# Fitting a nanobody to a helix and a strand edge

How do you hold a surface where greasy side chains lie among charged ones, next to the edge of a strand? The backbone there offers hydrogen bonds, the hydrocarbon offers packing, and any charge we cover needs compensation for the water it loses. That is the problem posed by our target, a DJ-1/PfpI domain-containing protein from Candidatus Solincola.

Target sequence: MDLSGKRIATLLGEGFQDQEALEPIGFFKSHGAEVTIVGEEKGAVHGLHGAILEAERTFNEANISEFDAIFIPGGRSPAYLRKFPDAVGFVRSFAETDKLIATICHAGQLLAAADLVKDLTLTGYPGIKEEMEQAGANFVDQPVVADRNVVSSRLPEDIPVFNEKVKELLSGKAKSSAA

Starting nanobody: QVQLVESGGGLVQAGGSLRLSCAVSGRTDSIKWTGWFRQAPGKEREFVAGISSDGSFRYVADSAKGRFTISRDNAKNSVYLQMDSLKPEDTALYYCAAQPLDFNWELQKESLYAYWGQGTQVTVSS

Structure prediction before any mutation:
Amino acid sequence: MDLSGKRIATLLGEGFQDQEALEPIGFFKSHGAEVTIVGEEKGAVHGLHGAILEAERTFNEANISEFDAIFIPGGRSPAYLRKFPDAVGFVRSFAETDKLIATICHAGQLLAAADLVKDLTLTGYPGIKEEMEQAGANFVDQPVVADRNVVSSRLPEDIPVFNEKVKELLSGKAKSSAA
Amino acid sequence: QVQLVESGGGLVQAGGSLRLSCAVSGRTDSIKWTGWFRQAPGKEREFVAGISSDGSFRYVADSAKGRFTISRDNAKNSVYLQMDSLKPEDTALYYCAAQPLDFNWELQKESLYAYWGQGTQVTVSS
């Protein structure tokens, strides 16, 4: 499986967008990845629409060296998480490894809180455009954007192309459409 | 083959509680997700709640949120639906159903479920 042996931390807080968490997690697991839910506290984390995922690690317990990538779904979860220094610090420290950071929807809000978006080209939920630009980002409206170690997408409709891009970058089987 | 047997239905007054059980037997290693559906008289069958085989992911429909809790006991190969604060609108035939895929989008679509139980009746009186 293309992601066999890969370890992905999903960073999750209250109010996560159900589809944006569930579909990528399912895709990563079906391709052999090990997915760990990391939250502010251990236990149940509630999505906007009825999903409940169990956080098995806190940001203080999770060691960034255990993971090959982090994944940040959207909804209200990024704005929730950015209020916690441990969550922001985890993201900032992980970024120093140059390993993959995968984001969708509102997740750029957490990256901005970690001071990771200046001069970065990214996409996201259209409503965060001004916030990202004020933080120094080059915000674009595209289904998937990859810049440096950050991959970003906008909305649940972008999940299929998001999933394929993450798989390509993690497995090292990136495909180029340009000569 | 996989067999699903529901139990725990019955008559209860509004505000009361019931616990439904789904015993899963047969080739259970192929089952990654077990869900509960219900069908009220004159209505289409609808998703209520589901749980992954490792228990790490649960999904609860909006109509049941805050009132129903899904859980499992892997030693008994059983899935439970704890129903609290029951309302007359919860009156329905409740079905256990299972599928081989977890974390799949559209877990609420009954067409994705390969195995179904016979159902257990829940009646909530006003």

Numbering is sequential along each chain, with no antibody scheme. All structures and binding outcomes here are computational estimates, and none has been measured.

At the start, the binder's S56 and R58 in CDR2, plus framework V60, make backbone hydrogen bonds to the target's E54, I52 and G50, respectively. From CDR3, F103 and W105 rest against a neighbouring helix. Each trial changes the current lead and is compared with it.

## Trial 1: D102E+F103Y

With D102E+F103Y in CDR3, predicted affinity increases. Y103 covers the same target residues as phenylalanine did, L22, I25, G26, K29 and L53, while position 102 still only grazes K29. The binder's W105 gains a backbone hydrogen bond to the target's E23. A ring with a polar tip plausibly suits this partly greasy patch, but we cannot credit either change alone. The pair becomes the current lead.

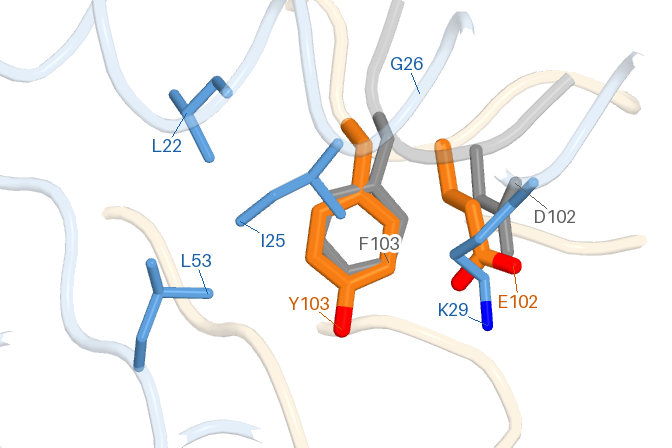
D102E+F103Y, with old side chains gray, new ones orange, and target residues L22, I25, G26, K29 and L53 blue. Only one of the repeated predictions is pictured each time, with dashes for its possible hydrogen bonds; a bond that most other predictions lack is treated as absent in the text.

## Trial 2: R58K+N104S

R58K+N104S is predicted to diminish binding sharply. In CDR2, lysine keeps the backbone bond to the target's I52 but loses arginine's packing there and its salt bridge with E54. Position 104, in CDR3, makes little contact either way. The binder's Y103 also leaves L53, while Y59 gains a hydrogen bond to the target's H49 backbone. Arginine's longer reach may matter, though the two changes are not separated.

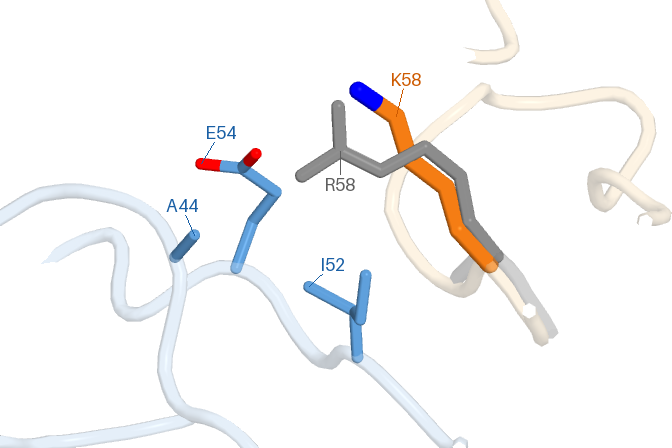
R58K beside target residues A44, I52 and E54.

## Trial 3: E106S

For E106S in CDR3, the predicted effect is strongly negative. The glutamate only brushes the target's E23, and the serine variant yields no reliable pose. So faint a contact does not explain the loss.

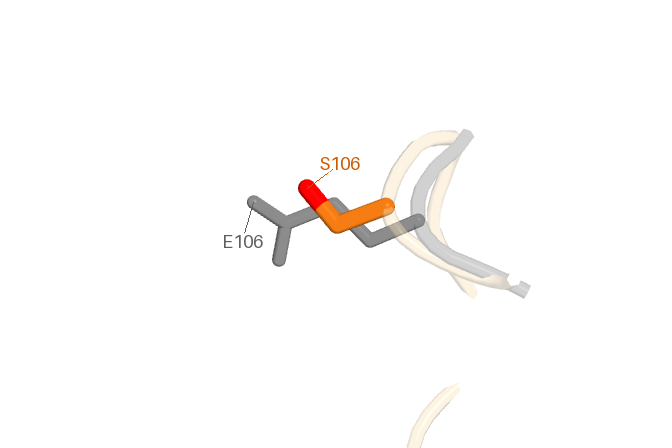
E106S, with no target residue close enough to draw.

## Trial 4: Y103H

Y103H is far less likely to bind, by the model. Tyrosine stretches from the target's helix to L53 on the strand, whereas the histidine variant cannot be placed with confidence. A smaller, more polar ring may be a poor cover for leucine and isoleucine.

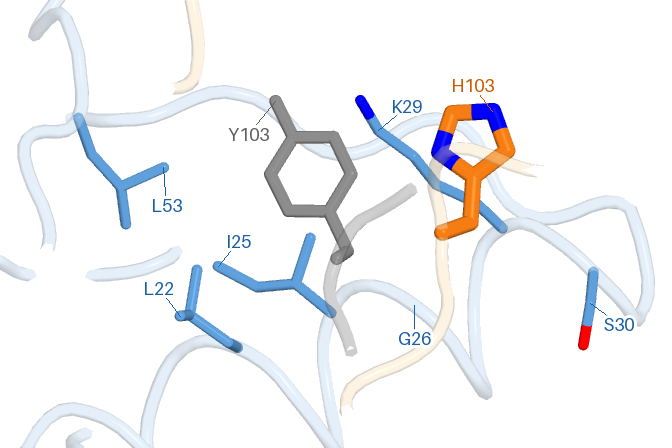
Y103H among target residues L22, I25, G26, K29, S30 and L53.

## Trial 5: Y103L

Predicted affinity decreases steeply with Y103L. Of tyrosine's broad footprint on the target, leucine retains only G26, and the binder's W105 loses its backbone bond to E23. Hydrophobicity alone seems insufficient. Glycine leaves a helix surface open, and a broad, flat ring can probably lie across it and reach the residues beyond.

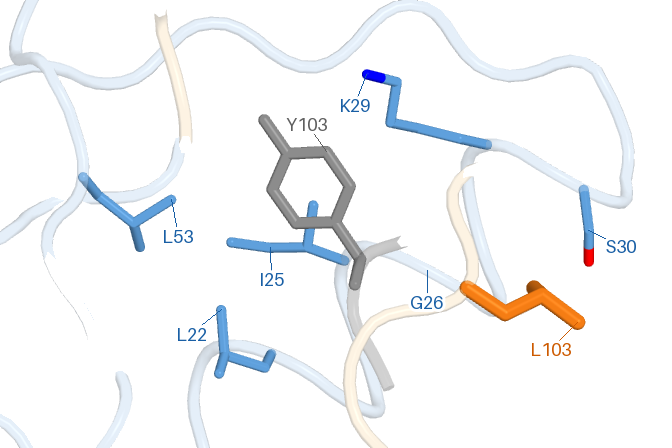
Y103L among target residues L22, I25, G26, K29, S30 and L53.

## Trial 6: W105L

W105L is predicted to diminish binding. In the current lead, this CDR3 tryptophan packs against the target's D18, Q19, E23 and H49, with a backbone bond to E23. Leucine keeps only Q19, presumably because it is too small to span this polar surface.

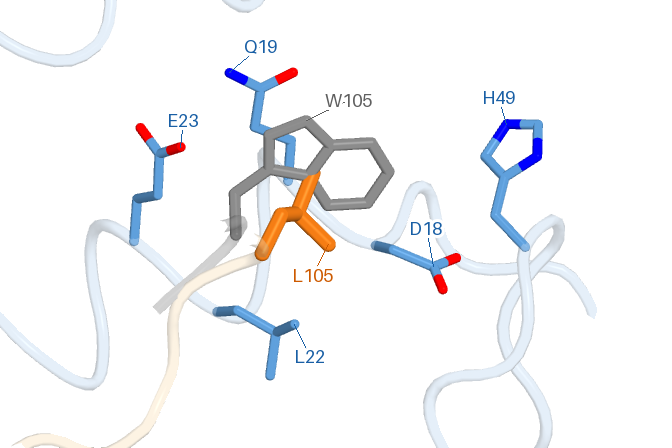
W105L near target residues D18, Q19, L22, E23 and H49.

## Trial 7: W105S

The predicted effect of W105S is negative. Serine touches the target's E23 and hydrogen-bonds to it, but gives up D18, Q19 and H49. Elsewhere, the binder's Y59 gains a bond to the H49 backbone. These polar contacts apparently cannot replace the area an indole ring covers.

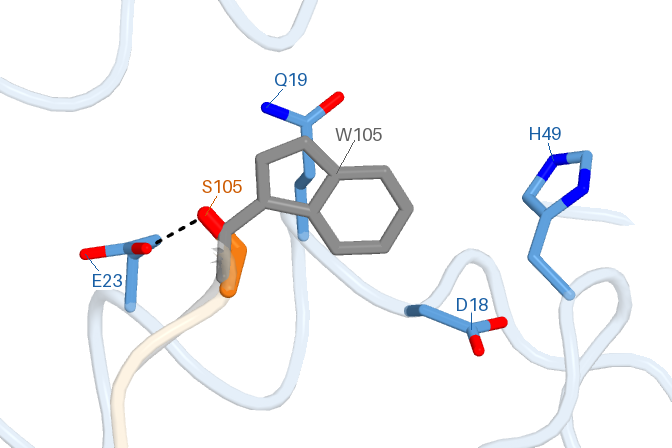
W105S near target residues D18, Q19, E23 and H49.

## Trial 8: Y59M

Y59M in CDR2 is more likely to bind, by the model. Tyrosine lies against the target's G50 and A51, while methionine barely reaches L22 and G50, and the binder's W105 loses its backbone bond to E23. The contacts do not explain the gain, though a flexible chain might fit more easily beside the paired backbones. We carry M59 forward.

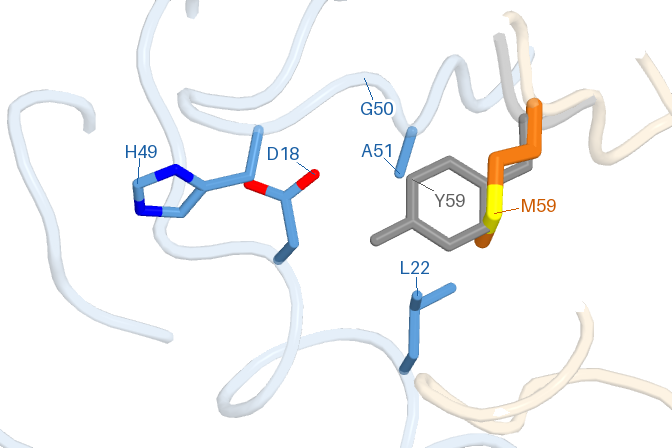
Y59M beside target residues D18, L22, H49, G50 and A51.

## Trial 9: E106S

When E106S is made with M59 in place, predicted affinity decreases. Glutamate has no consistent target contact here, and serine just grazes the target's E23. Direct contacts again offer no explanation. With losses in both backgrounds, we might infer that E106 supports the shape of CDR3.

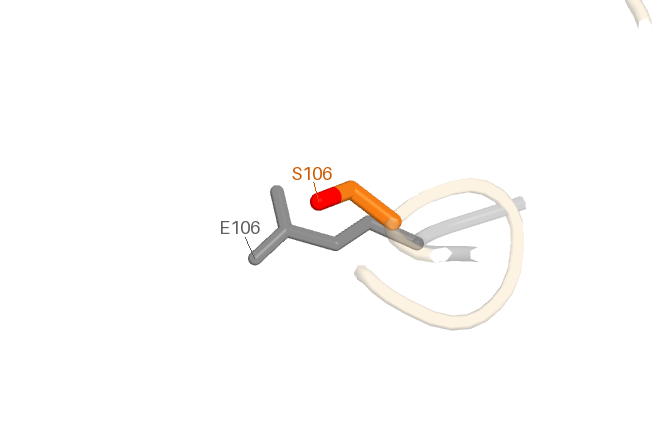
E106S in the M59 background, with no target residue close enough to draw.

## Trial 10: G55R

G55R leaves predicted affinity about the same. Both glycine and arginine at this CDR2 position only skim the target's E54. A positive charge near an acid does not guarantee a salt bridge, and none appears. The current lead keeps G55.

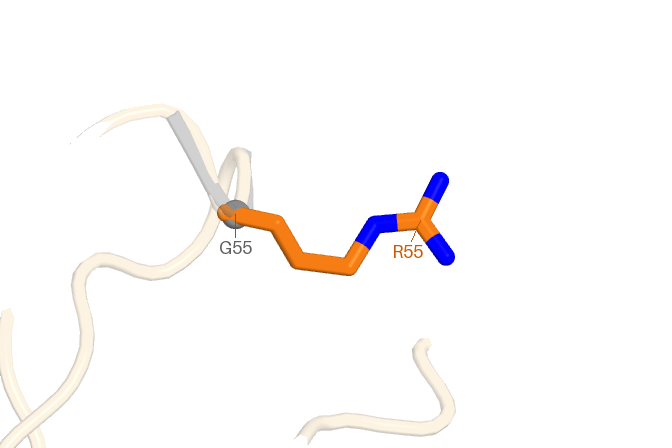
G55R, with no target residue close enough to draw.

## Trial 11: Y103D

Y103D is predicted to diminish binding severely. Tyrosine's packing across the helix gives way to a complex with no dependable pose. Although the target's K29 is nearby, a short, charged side chain is probably ill suited to covering L22, I25 and L53.

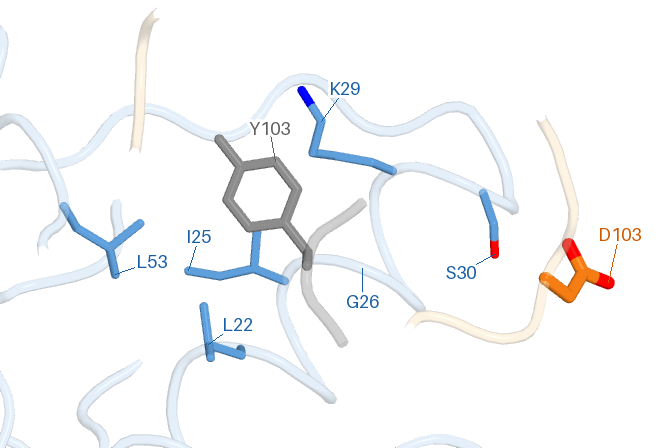
Y103D laid onto the earlier design's pose, with target residues L22, I25, G26, K29, S30 and L53.

## Trial 12: F57L

F57L in CDR2 is predicted to boost binding. Phenylalanine contacts the target's L22, A51 and L53; leucine keeps both leucines and lets go of A51. Lost contact cannot itself explain the gain, but a compact aliphatic group may nestle better between helix and strand. L57 joins the current lead.

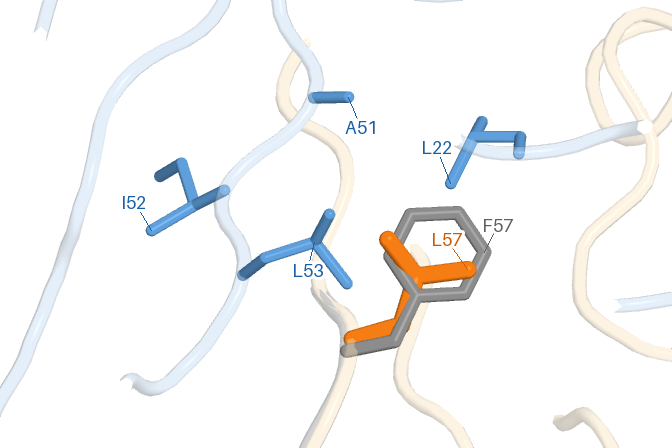
F57L beside target residues L22, A51, I52 and L53.

## Trial 13: S56Q+L57N

With S56Q+L57N, the design is much less likely to bind, by the model. Beforehand, S56 pairs with the backbone of the target's E54, and L57 packs against L22 and L53. Afterwards, the pose is too uncertain to read. An amide facing those leucines is a plausible liability, but glutamine could contribute too.

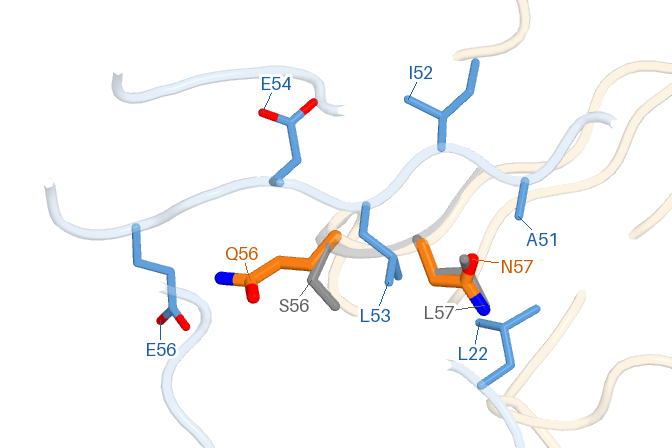
S56Q+L57N near target residues L22, A51, I52, L53, E54 and E56.

## Trial 14: W105V

W105V brings a large decrease in predicted affinity. Tryptophan now rests on the target's D18, Q19 and H49, and valine holds D18 and Q19 but misses H49. Taken with leucine and serine, this suggests that the position needs a large side chain with long reach.

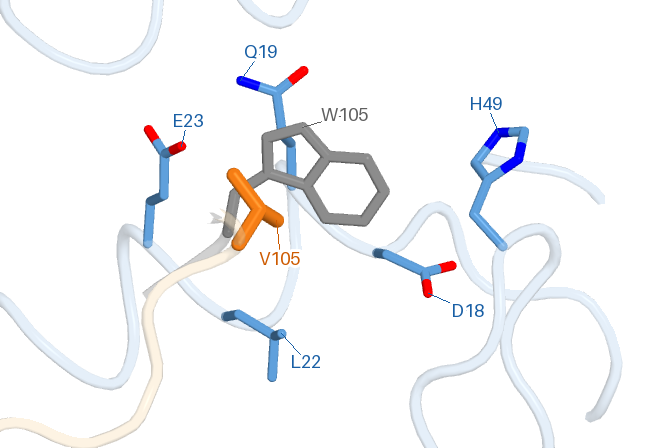
W105V near target residues D18, Q19, L22, E23 and H49.

## Trial 15: S56N+Y103N

The predicted effect of S56N+Y103N is heavily negative. N56 preserves the backbone bond to the target's E54 and adds packing there. N103 abandons tyrosine's patch, only brushing G26 and S30. The earlier trials at 103 make the missing ring the likelier cause, although S56N is never tested alone.

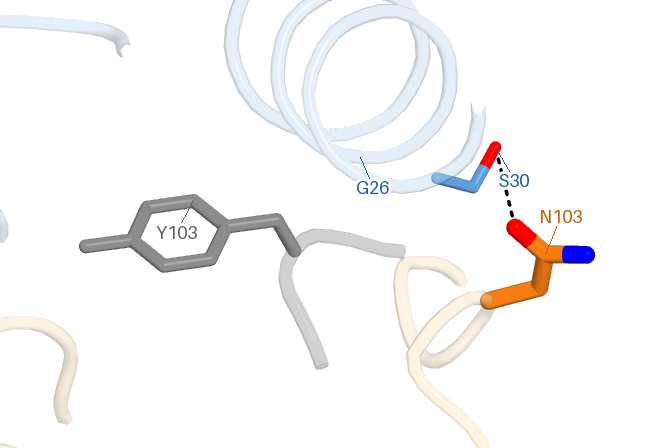
Y103N, with the old binder laid onto the new pose, beside target residues G26 and S30.

## Trial 16: M59Y

Restoring tyrosine through M59Y makes binding far less likely, by the model. Methionine in the current lead packs against the target's A51, while tyrosine reaches L22, G50 and A51. As in trial 8, the wider footprint fares worse. Contacts alone do not explain this, though the rigid ring may crowd its neighbours.

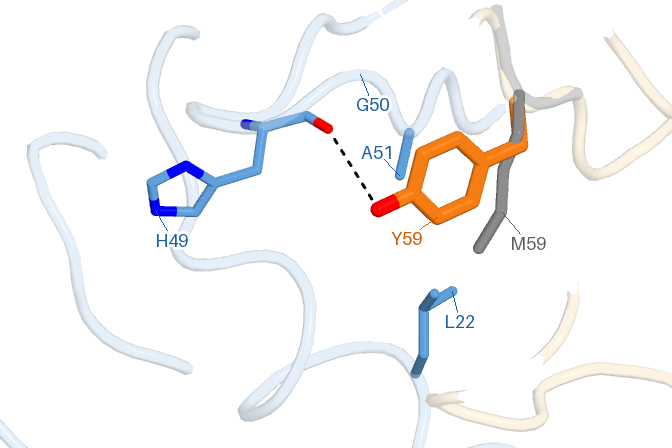
M59Y beside target residues L22, H49, G50 and A51.

## Trial 17: R58E

Predicted affinity decreases sharply for R58E. Glutamate retains both the backbone bond and the packing with the target's I52, but the salt bridge to E54 is gone, and an acid now sits near an acid. This single change supports the inference from trial 2 that the arginine's charge pairing matters.

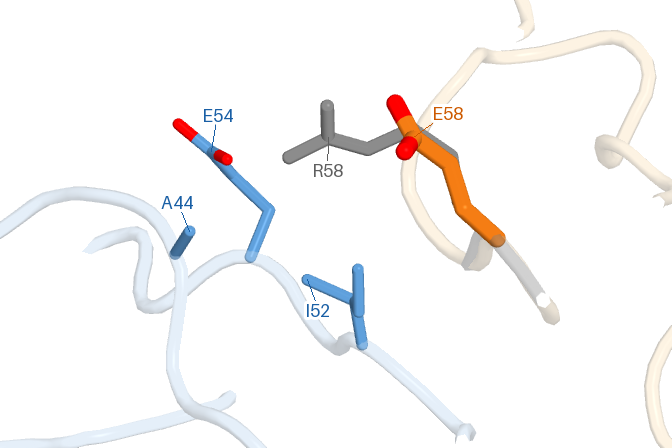
R58E beside target residues A44, I52 and E54.

## What this target wants

The best design overall comes from trial 12 and carries F57L+Y59M+D102E+F103Y. Its interface is modelled with confidence, and it is predicted to be far more likely to bind than the starting nanobody.

Final sequence: QVQLVESGGGLVQAGGSLRLSCAVSGRTDSIKWTGWFRQAPGKEREFVAGISSDGSLRMVADSAKGRFTISRDNAKNSVYLQMDSLKPEDTALYYCAAQPLEYNWELQKESLYAYWGQGTQVTVSS

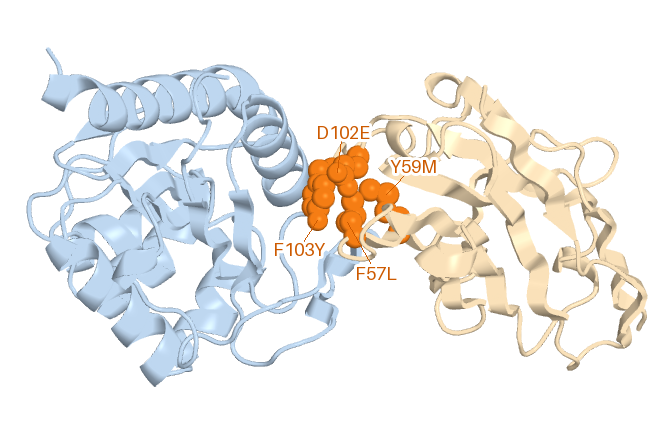
The final complex, with the target pale blue, the binder pale orange, and side chains that differ from the start as orange spheres.

Along the strand edge, the predictions favor a binder that pairs its backbone through positions 56, 58 and 60. They favor arginine at 58, lying on the target's I52 and bridging to E54. Beside it, they prefer aliphatic side chains to the original rings: leucine at 57 against the target's L22 and L53, and methionine at 59 against A51.

Over the helix, they favor large aromatics. Binder position 103 needs a broad ring like tyrosine across the target's L22, I25, G26, K29 and L53, and position 105 needs tryptophan reaching D18, Q19 and H49.

The predictions argue against smaller side chains at 103 or 105, an acid at 58, tyrosine at 59 and, less certainly, lysine at 58 or a polar residue at 57. They also favor keeping the binder's E106, even though it hardly meets the target.